Designing a nanobody against an AsnC family transcriptional regulator

A surface crowded with charges is a difficult place to bind. Water already satisfies its polar groups, so a binder has to supply new partners for those it buries. The site considered here, on an AsnC family transcriptional regulator from Rhodobacterales, mixes acidic and basic side chains with a few nonpolar ones.

The target sequence is: MSTCLFIQIRCKPGTTYKVAEDIARREIHSEMYSTSGDYDLLMKLYVPSDEDVGKYVNDNLLVVKGIERSLTTMTYKVF

The starting binder is a 118-residue nanobody: QVQLVESGGGLVRPGGSLRLSCAASGSDLRPFVMGWYRQAPGKQRELVARISRRGYADYADSVKGRFTISRDNAKNAVYLQMNSLKPEDTAVYYCNAHDLTESAKSYWGQGTQVTVSS

Predicted structure:
């Protein structure tokens, strides 16, 4: 069982592709896209159900340089 | 299904070194991101080192420069070289394998004790 998360990431100006490349090299996400609006990247990832979601994100994602802000959306049901 | 068995733990003096091994059976490790976690008494389990399928390694700040994770897909094994050990490194160390897909399969070993004391 797993928890599906969507995480929106706001990067320092001019760093979005460097941040995306770093995330991709670490193999954190299932899917990731560049986006318009207040955030620069949208990623989808799965957390094993026996893991603390907040700690997982902090340990694996928020160590990446160039992230200014993130917004994590947990999901509950797939339709 | 993957079975993971850690070995190499023990008692060592501060400044010493240990090498942990994680042997896998039942399935190939290639599709998994591998990690070493540790848990000291009364604390939450924390990520120590993580290695991607292609071999990119990342470390907790507290062990950076002292610990090295590696994987050998041909031997179906993952290793943690621990140098310059400190009393704060005392914990049970667990090997983990997980995939990135929606199944998010995650496998844990039983753990191996590392004790750093004079």
């Amino acid at each position: 069982m797993s928890t599906c998360l969507f995480i929106q990431i706001r990067c320092k100006p001019g760093t979005t592709y460097k941040v995306a490349e770093d995330i991709a090299r670490r193999e954190i996400h299932s899917e990731m896209y560049s986006t318009s609006g207040d955030y620069d990247l949208l990623m989808k990832l799965y957390v094993p159900s026996d893991e603390d979601v907040g700690k997982y994100v902090n340990d694996n994602l928020l160590v990446v340089k160039g992230i200014e802000r993130s917004l994590t959306t947990m999901t509950y049901k797939v339709f | 299904q993957v079975q993971l068995v850690e070995s190499g733990g023990g008692l060592v003096r501060p400044g010493g070194s240990l090498r942990l091994s994680c042997a896998a059976s039942g399935s190939d490790l290639r599709p998994f991101v591998m990690g070493w976690y540790r848990q000291a008494p009364g604390k939450q389990r924390e990520l120590v080192a993580r290695i991607s399928r292609r071999g990119y390694a990342d470390y907790a700040d507290s062990v950076k420069g002292r610990f090295t994770i590696s994987r050998d897909n041909a031997k179906n094994a993952v290793y943690l070289q621990m140098n310059s050990l400190k009393p704060e490194d005392t914990a049970v160390y667990y090997c983990n394998a997980h995939d990135l897909t929606e199944s998010a399969k995650s496998y844990w070993g039983q753990g191996t004790q590392v004790t750093v004391s004079s």

All structures and outcomes here are computed rather than measured, so read every effect on binding as a prediction. Numbering runs sequentially along each chain and follows no antibody scheme. Each mutant is made from the best binder so far, called the working design, and is compared with it. Replacements are always in the binder.

1. Would the p.Arg50Ser + p.Thr101Ile mutant be predicted to bind better or worse than the starting design? Far worse, so it is set aside. In the starting model, Arg50 in the binder's CDR2 loop hydrogen-bonds to target Asn60 and to the backbone of target Arg26 and Glu27, while Thr101 in CDR3 only grazes target Tyr46. The mutant cannot be placed reliably on the target. Serine probably lacks the reach to stand in for arginine, although the isoleucine may contribute too.

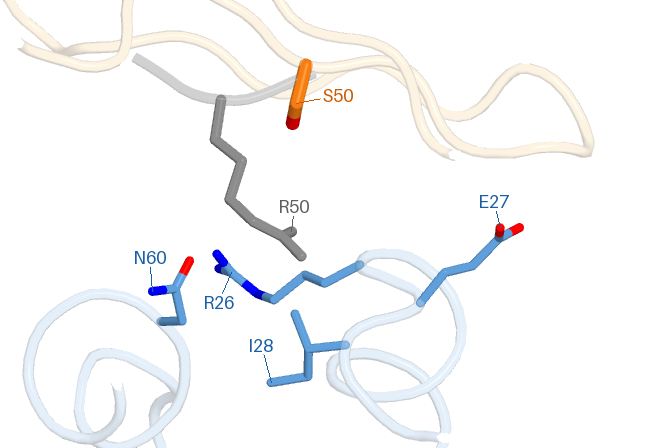
The site of p.Arg50Ser, with the old side chain gray, the new one orange, and target Arg26, Glu27, Ile28 and Asn60 blue. Here and below, any dashes link polar atoms that lie close in one sampled model; the text counts only contacts that most of the models share.

2. Would p.Thr101Gly + p.Lys105Arg make a stronger or a weaker candidate? Neither; it seems equivalent in the prediction and is not kept. Both positions lie in CDR3. Glycine, like threonine, only brushes target Tyr46, and neither basic residue at 105 holds a lasting contact, which may be why so little changes.

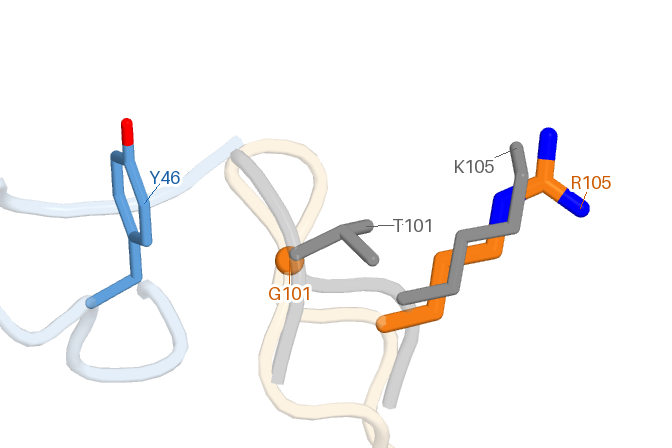
The replacements p.Thr101Gly + p.Lys105Arg, shown with target Tyr46.

3. Is p.Ser52Ala + p.Lys105Arg expected to leave the target bound more firmly? Yes, more firmly, and both replacements enter the working design. Ala52 in CDR2 rests against target Glu27 as the serine did, and binder Arg105 still finds no steady partner. Nearby, binder Arg54 gains a backbone hydrogen bond to Glu27. Removing the serine hydroxyl may let the loop settle around that glutamate, though the alanine is not tested alone.

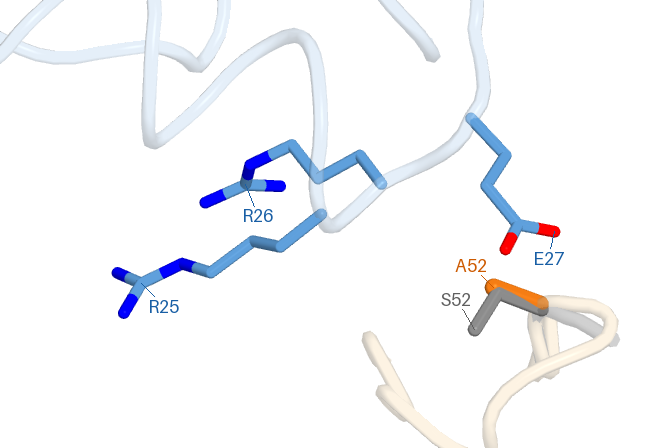
The replacement p.Ser52Ala beside target Arg25, Arg26 and Glu27.

4. Does p.Arg50Asp + p.Arg54Tyr lose or gain predicted affinity? It loses a great deal and is dropped. In the working design, binder Arg50 hydrogen-bonds to target Arg26, Glu27 and Asn60, and binder Arg54 holds Glu27 by a backbone hydrogen bond and a salt bridge. No credible complex emerges for the mutant. Removing two positive charges and adding a negative one plausibly makes CDR2 a poor neighbor for the glutamate.

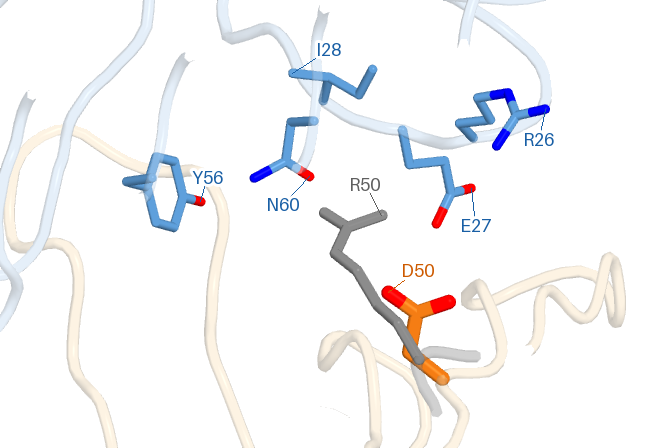
The replacement p.Arg50Asp with target Arg26, Glu27, Ile28, Tyr56 and Asn60.

5. Does p.Glu102Ser reduce the binder's computed affinity? No, it seems steady, and the working design stays as it is. Glu102 in CDR3 lies against target Tyr46 and makes a backbone hydrogen bond to target Ser2. Serine keeps only the tyrosine contact, and binder Ala104 parts from target Pro48. Neither the charge at 102 nor the two lost contacts appear essential.

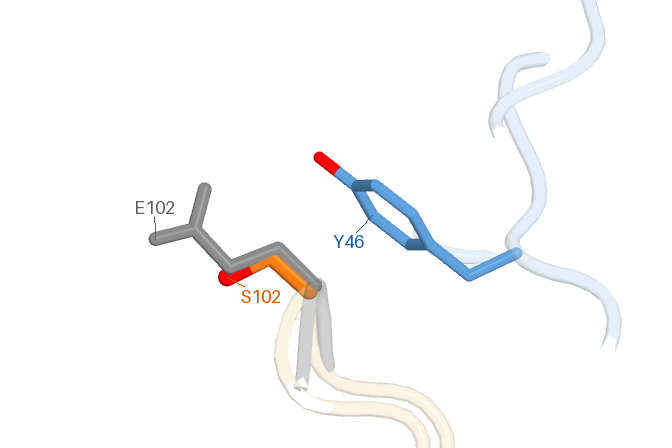
The replacement p.Glu102Ser next to target Tyr46.

6. How does p.Asp58Glu + p.Leu100Lys + p.Thr101Phe + p.Ser103Ala compare with the working design? It is predicted to underperform badly and is discarded. Beforehand, Asp58 in CDR2 forms a salt bridge with target Arg26. In CDR3, Leu100 leans on target Glu27, while Thr101 and Ser103 skim target Tyr46 and Ser2, respectively. The mutant has no dependable bound arrangement, so its contacts cannot show which replacement is responsible.

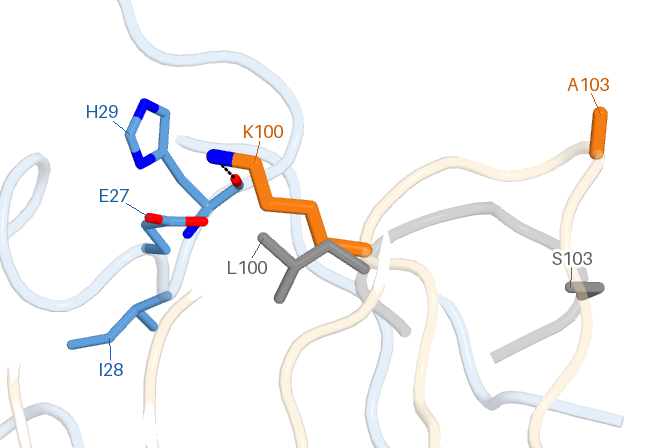
The replacements p.Leu100Lys + p.Ser103Ala with target Glu27, Ile28 and His29.

7. Would p.Tyr56Asn + p.Leu100Arg be expected to bind better or worse than the working design? Much worse, and neither replacement is kept. Binder Tyr56, in CDR2, lies against target Arg25 and Arg26 and hydrogen-bonds to the latter, while binder Leu100 meets target Glu27. The mutant's position on the target is uncertain. Asparagine lacks the broad ring that suits arginine neighbors, which could explain the loss. However, this mutant and the previous one both put a positive charge at 100, so that charge may be unwelcome even near a glutamate.

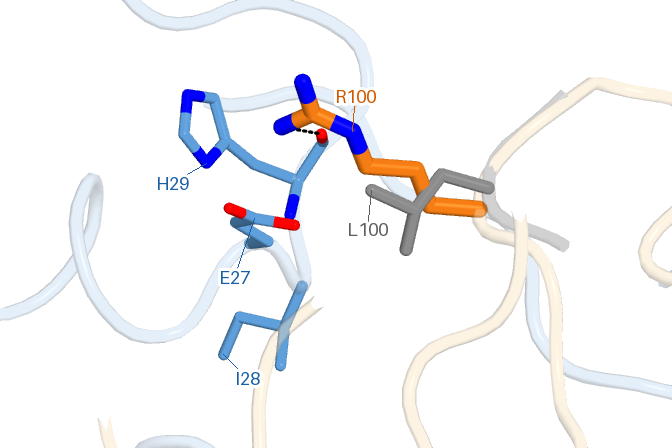
The replacement p.Leu100Arg with target Glu27, Ile28 and His29.

8. Would p.Arg53Pro + p.Ser106Ile be a stronger or a weaker candidate? Far weaker, the prediction suggests, and it goes no further. Arg53 in CDR2 presses against target Glu27, forming both a salt bridge and a backbone hydrogen bond, and Ser106 in CDR3 sits against target Pro48. Modelling yields no convincing complex after the change. Proline removes the charge and the backbone NH and restricts the loop's shape, any of which could hurt, as could the added bulk at 106.

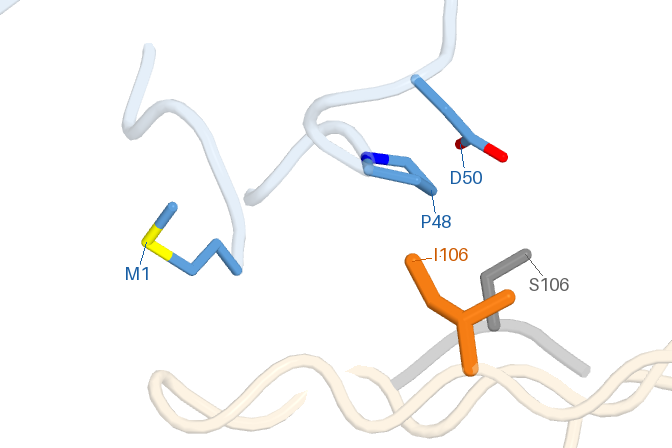
The replacement p.Ser106Ile with target Met1, Pro48 and Asp50.

9. Is p.His98Ile + p.Ser106Leu predicted to hold the target more firmly? No, less firmly, so the working design stands. His98 in CDR3 hydrogen-bonds to target Tyr56, and isoleucine trades that bond for contact with target Pro48. Binder Leu106 meets the same proline, as the serine did. Nonpolar side chains generally suit a proline ring, so the difficulty may be one of shape, either the branching at 98 or the size at 106.

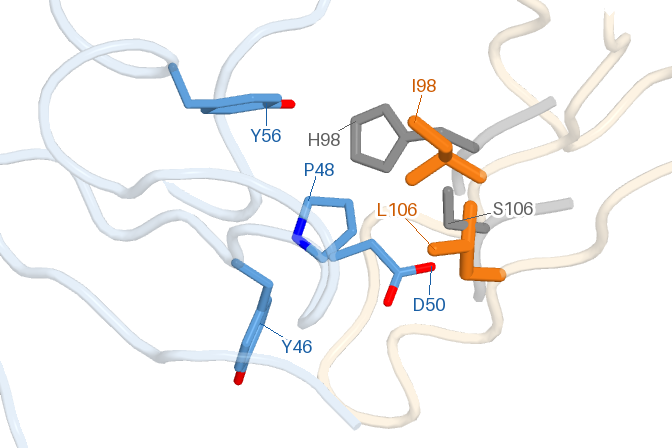
The replacements p.His98Ile + p.Ser106Leu with target Tyr46, Pro48, Asp50 and Tyr56.

10. Does p.Arg54Asn lose or gain affinity in the model? It loses affinity, and the arginine stays. Arg54 in CDR2 offers target Glu27 a salt bridge and a backbone hydrogen bond, whereas asparagine makes only glancing contact with target Arg25 and Glu27. Binder Tyr56 also loses its hydrogen bond to target Arg26. A short, neutral side chain here seems less able to keep the loop engaged with the glutamate.

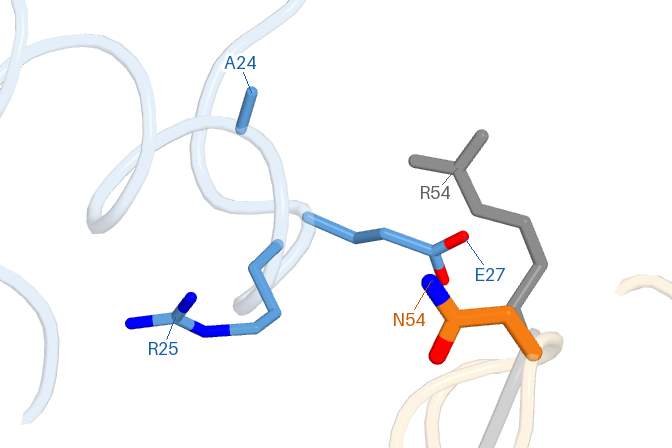
The replacement p.Arg54Asn near target Ala24, Arg25 and Glu27.

11. Does p.Val33Asn + p.Ala104Ile reduce predicted affinity? Yes, it seems to fall sharply, and the mutant is rejected. Val33 in CDR1 just reaches target Glu27, while Ala104 in CDR3 nestles against target Tyr46 and Pro48. No trustworthy placement is found for the mutant. Isoleucine may be too large for the space that alanine fills, although the new polar group at 33 cannot be excluded as a cause.

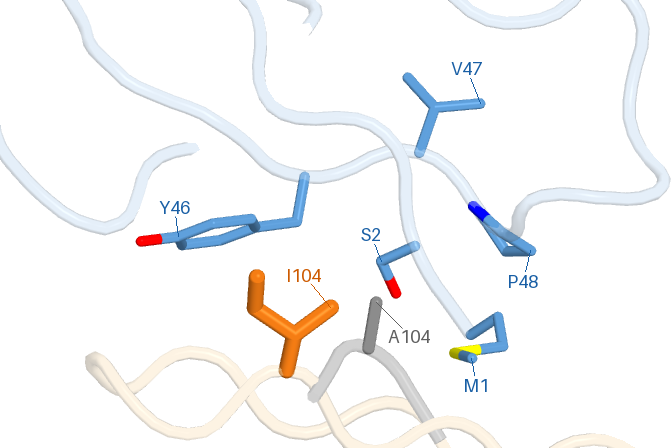
The replacement p.Ala104Ile with target Met1, Ser2, Tyr46, Val47 and Pro48.

12. Would p.Arg54Lys be predicted to bind better or worse than the working design? Neither; it is about the same, and arginine is retained. Lysine preserves the backbone hydrogen bond from CDR2 to target Glu27 but not the salt bridge. Taken with the asparagine result, this suggests that the backbone bond, or a long positive side chain nearby, matters more than that particular ion pair.

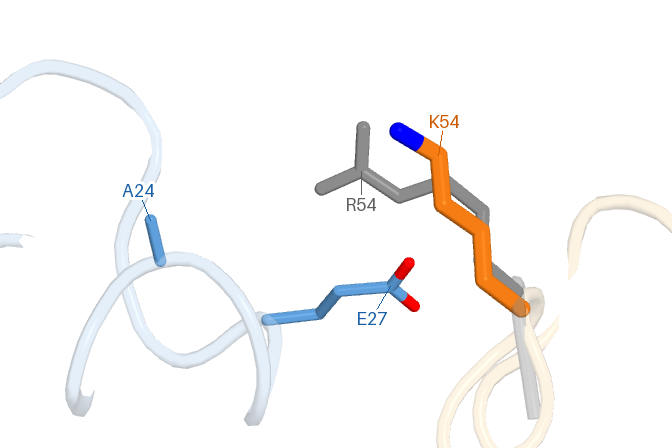
The replacement p.Arg54Lys near target Ala24 and Glu27.

13. Would p.Asp58Ser make a stronger or a weaker candidate? Stronger, by the prediction, and it becomes the working design. Asp58 in CDR2 forms a salt bridge with target Arg26, which serine scarcely reaches, and binder Tyr56 loses its hydrogen bond to that arginine too. The contacts do not explain the gain. One possibility is that stripping water from the aspartate costs more than its salt bridge repays.

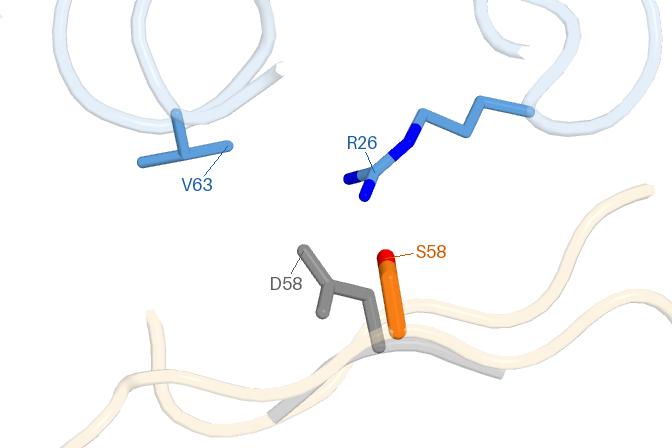
The replacement p.Asp58Ser with target Arg26 and Val63.

14. Is p.Leu100Pro expected to leave the target bound more firmly? No, just as firmly, and the mutant is not adopted. Leu100 in CDR3 rests on target Glu27, whereas proline lightly touches target Glu27, His29, Ser30 and Tyr46. Binder Ala104 shifts from target Pro48 to Tyr46, framework Gln44 meets target Lys55, and binder Glu102 loses its backbone bond to target Ser2. These gains and losses apparently cancel.

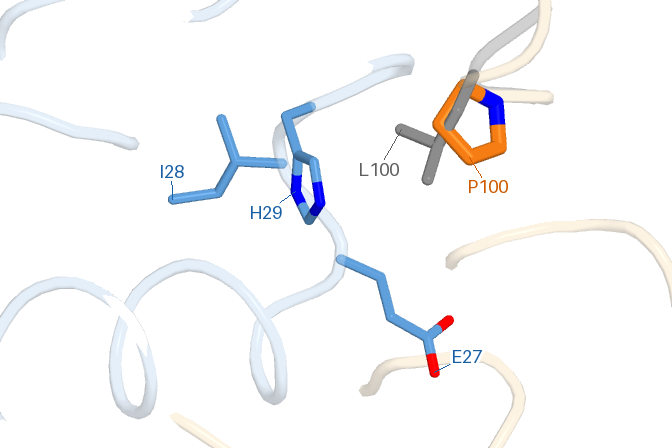
The replacement p.Leu100Pro with target Glu27, Ile28 and His29.

15. How does p.Phe32Tyr + p.His98Leu + p.Leu100Pro + p.Thr101Gly compare with the working design? It is predicted to outperform it, and all four replacements are carried forward. In CDR3, Leu98 keeps the histidine's contact with target Pro48 but not its hydrogen bond to target Tyr56, and Pro100 lies on target Ile28 where leucine met Glu27. Binder position 101 still grazes target Tyr46, and position 32 in CDR1 still has no steady contact. Binder Val33 and Arg54 now press against target Glu27 and binder Arg53 bonds to its backbone, while binder Arg50 releases the backbone of target Arg26 and Glu27. A reshaped CDR3 may improve the fit of the neighboring loops, but no single replacement can take the credit.

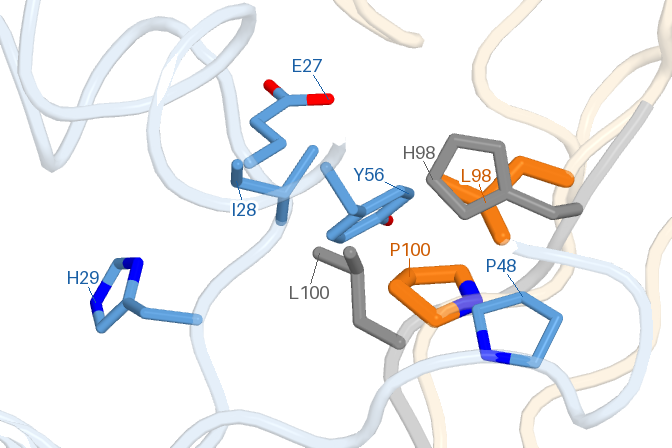
The replacements p.His98Leu + p.Leu100Pro with target Glu27, Ile28, His29, Pro48 and Tyr56.

16. Would p.Ala52Ser + p.Arg54Lys + p.Pro100Leu + p.Gly101Thr be predicted to bind better or worse? Far worse, so the working design is unchanged. In CDR2, Ala52 contacts target Arg26 and Glu27; serine keeps the latter contact and bonds to the backbone of target Arg25. Binder Lys54 hardly reaches Glu27, losing the arginine's salt bridge and backbone bond. In CDR3, position 100 returns from target Ile28 to Glu27, and 101 remains marginal beside target Tyr46. Binder Arg50 regains its bonds to the target backbone, but binder Val33 leaves Glu27, binder Arg53 loses its bond to that residue's backbone, and framework Tyr37 loses one to target Glu51. Each incoming residue is tolerated in an earlier design, which suggests that their effects depend on one another and on their surroundings.

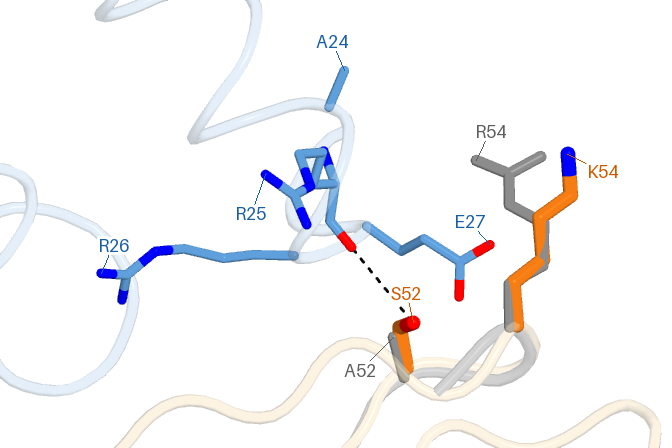
The replacements p.Ala52Ser + p.Arg54Lys with target Ala24, Arg25, Arg26 and Glu27.

The best design overall is mutant 15, which differs from the start by p.Phe32Tyr + p.Ser52Ala + p.Asp58Ser + p.His98Leu + p.Leu100Pro + p.Thr101Gly + p.Lys105Arg. It is predicted to bind far better than the starting nanobody, with moderate confidence in the modelled interface.

Its sequence is: QVQLVESGGGLVRPGGSLRLSCAASGSDLRPYVMGWYRQAPGKQRELVARIARRGYASYADSVKGRFTISRDNAKNAVYLQMNSLKPEDTAVYYCNALDPGESARSYWGQGTQVTVSS

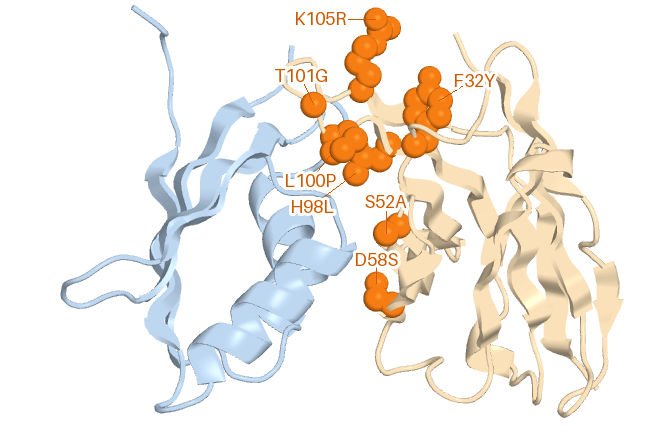
The whole final complex, with the target pale blue, the binder pale orange and the side chains that differ from the start as orange spheres.

The predictions favor a binder that surrounds target Glu27 with a positively charged CDR2. Binder Arg53 and Arg54 supply salt bridges and backbone hydrogen bonds, Arg50 reaches target Asn60, and the ring of binder Tyr56 covers target Arg25 and Arg26. Small, uncharged residues are favored alongside them: serine at 58 and, less certainly, alanine at 52.

In CDR3, the predictions favor Leu98, Pro100 and Gly101 as a group, introduced together with Tyr32 in CDR1, giving nonpolar contact with target Pro48 and Ile28. Binder Ala104 and Ser106 stay small beside Pro48, while position 102 accepts glutamate or serine. Framework Tyr37, Leu47 and Trp108 meet target Glu51, Asp59 and Asp50, respectively, though alternatives there are untested.

The predictions disfavor asparagine at binder position 54. On the weaker evidence of combined replacements, they also argue against removing binder Arg50, Arg53 or Tyr56, placing a positive charge at 100, or adding bulk at 104 or 106.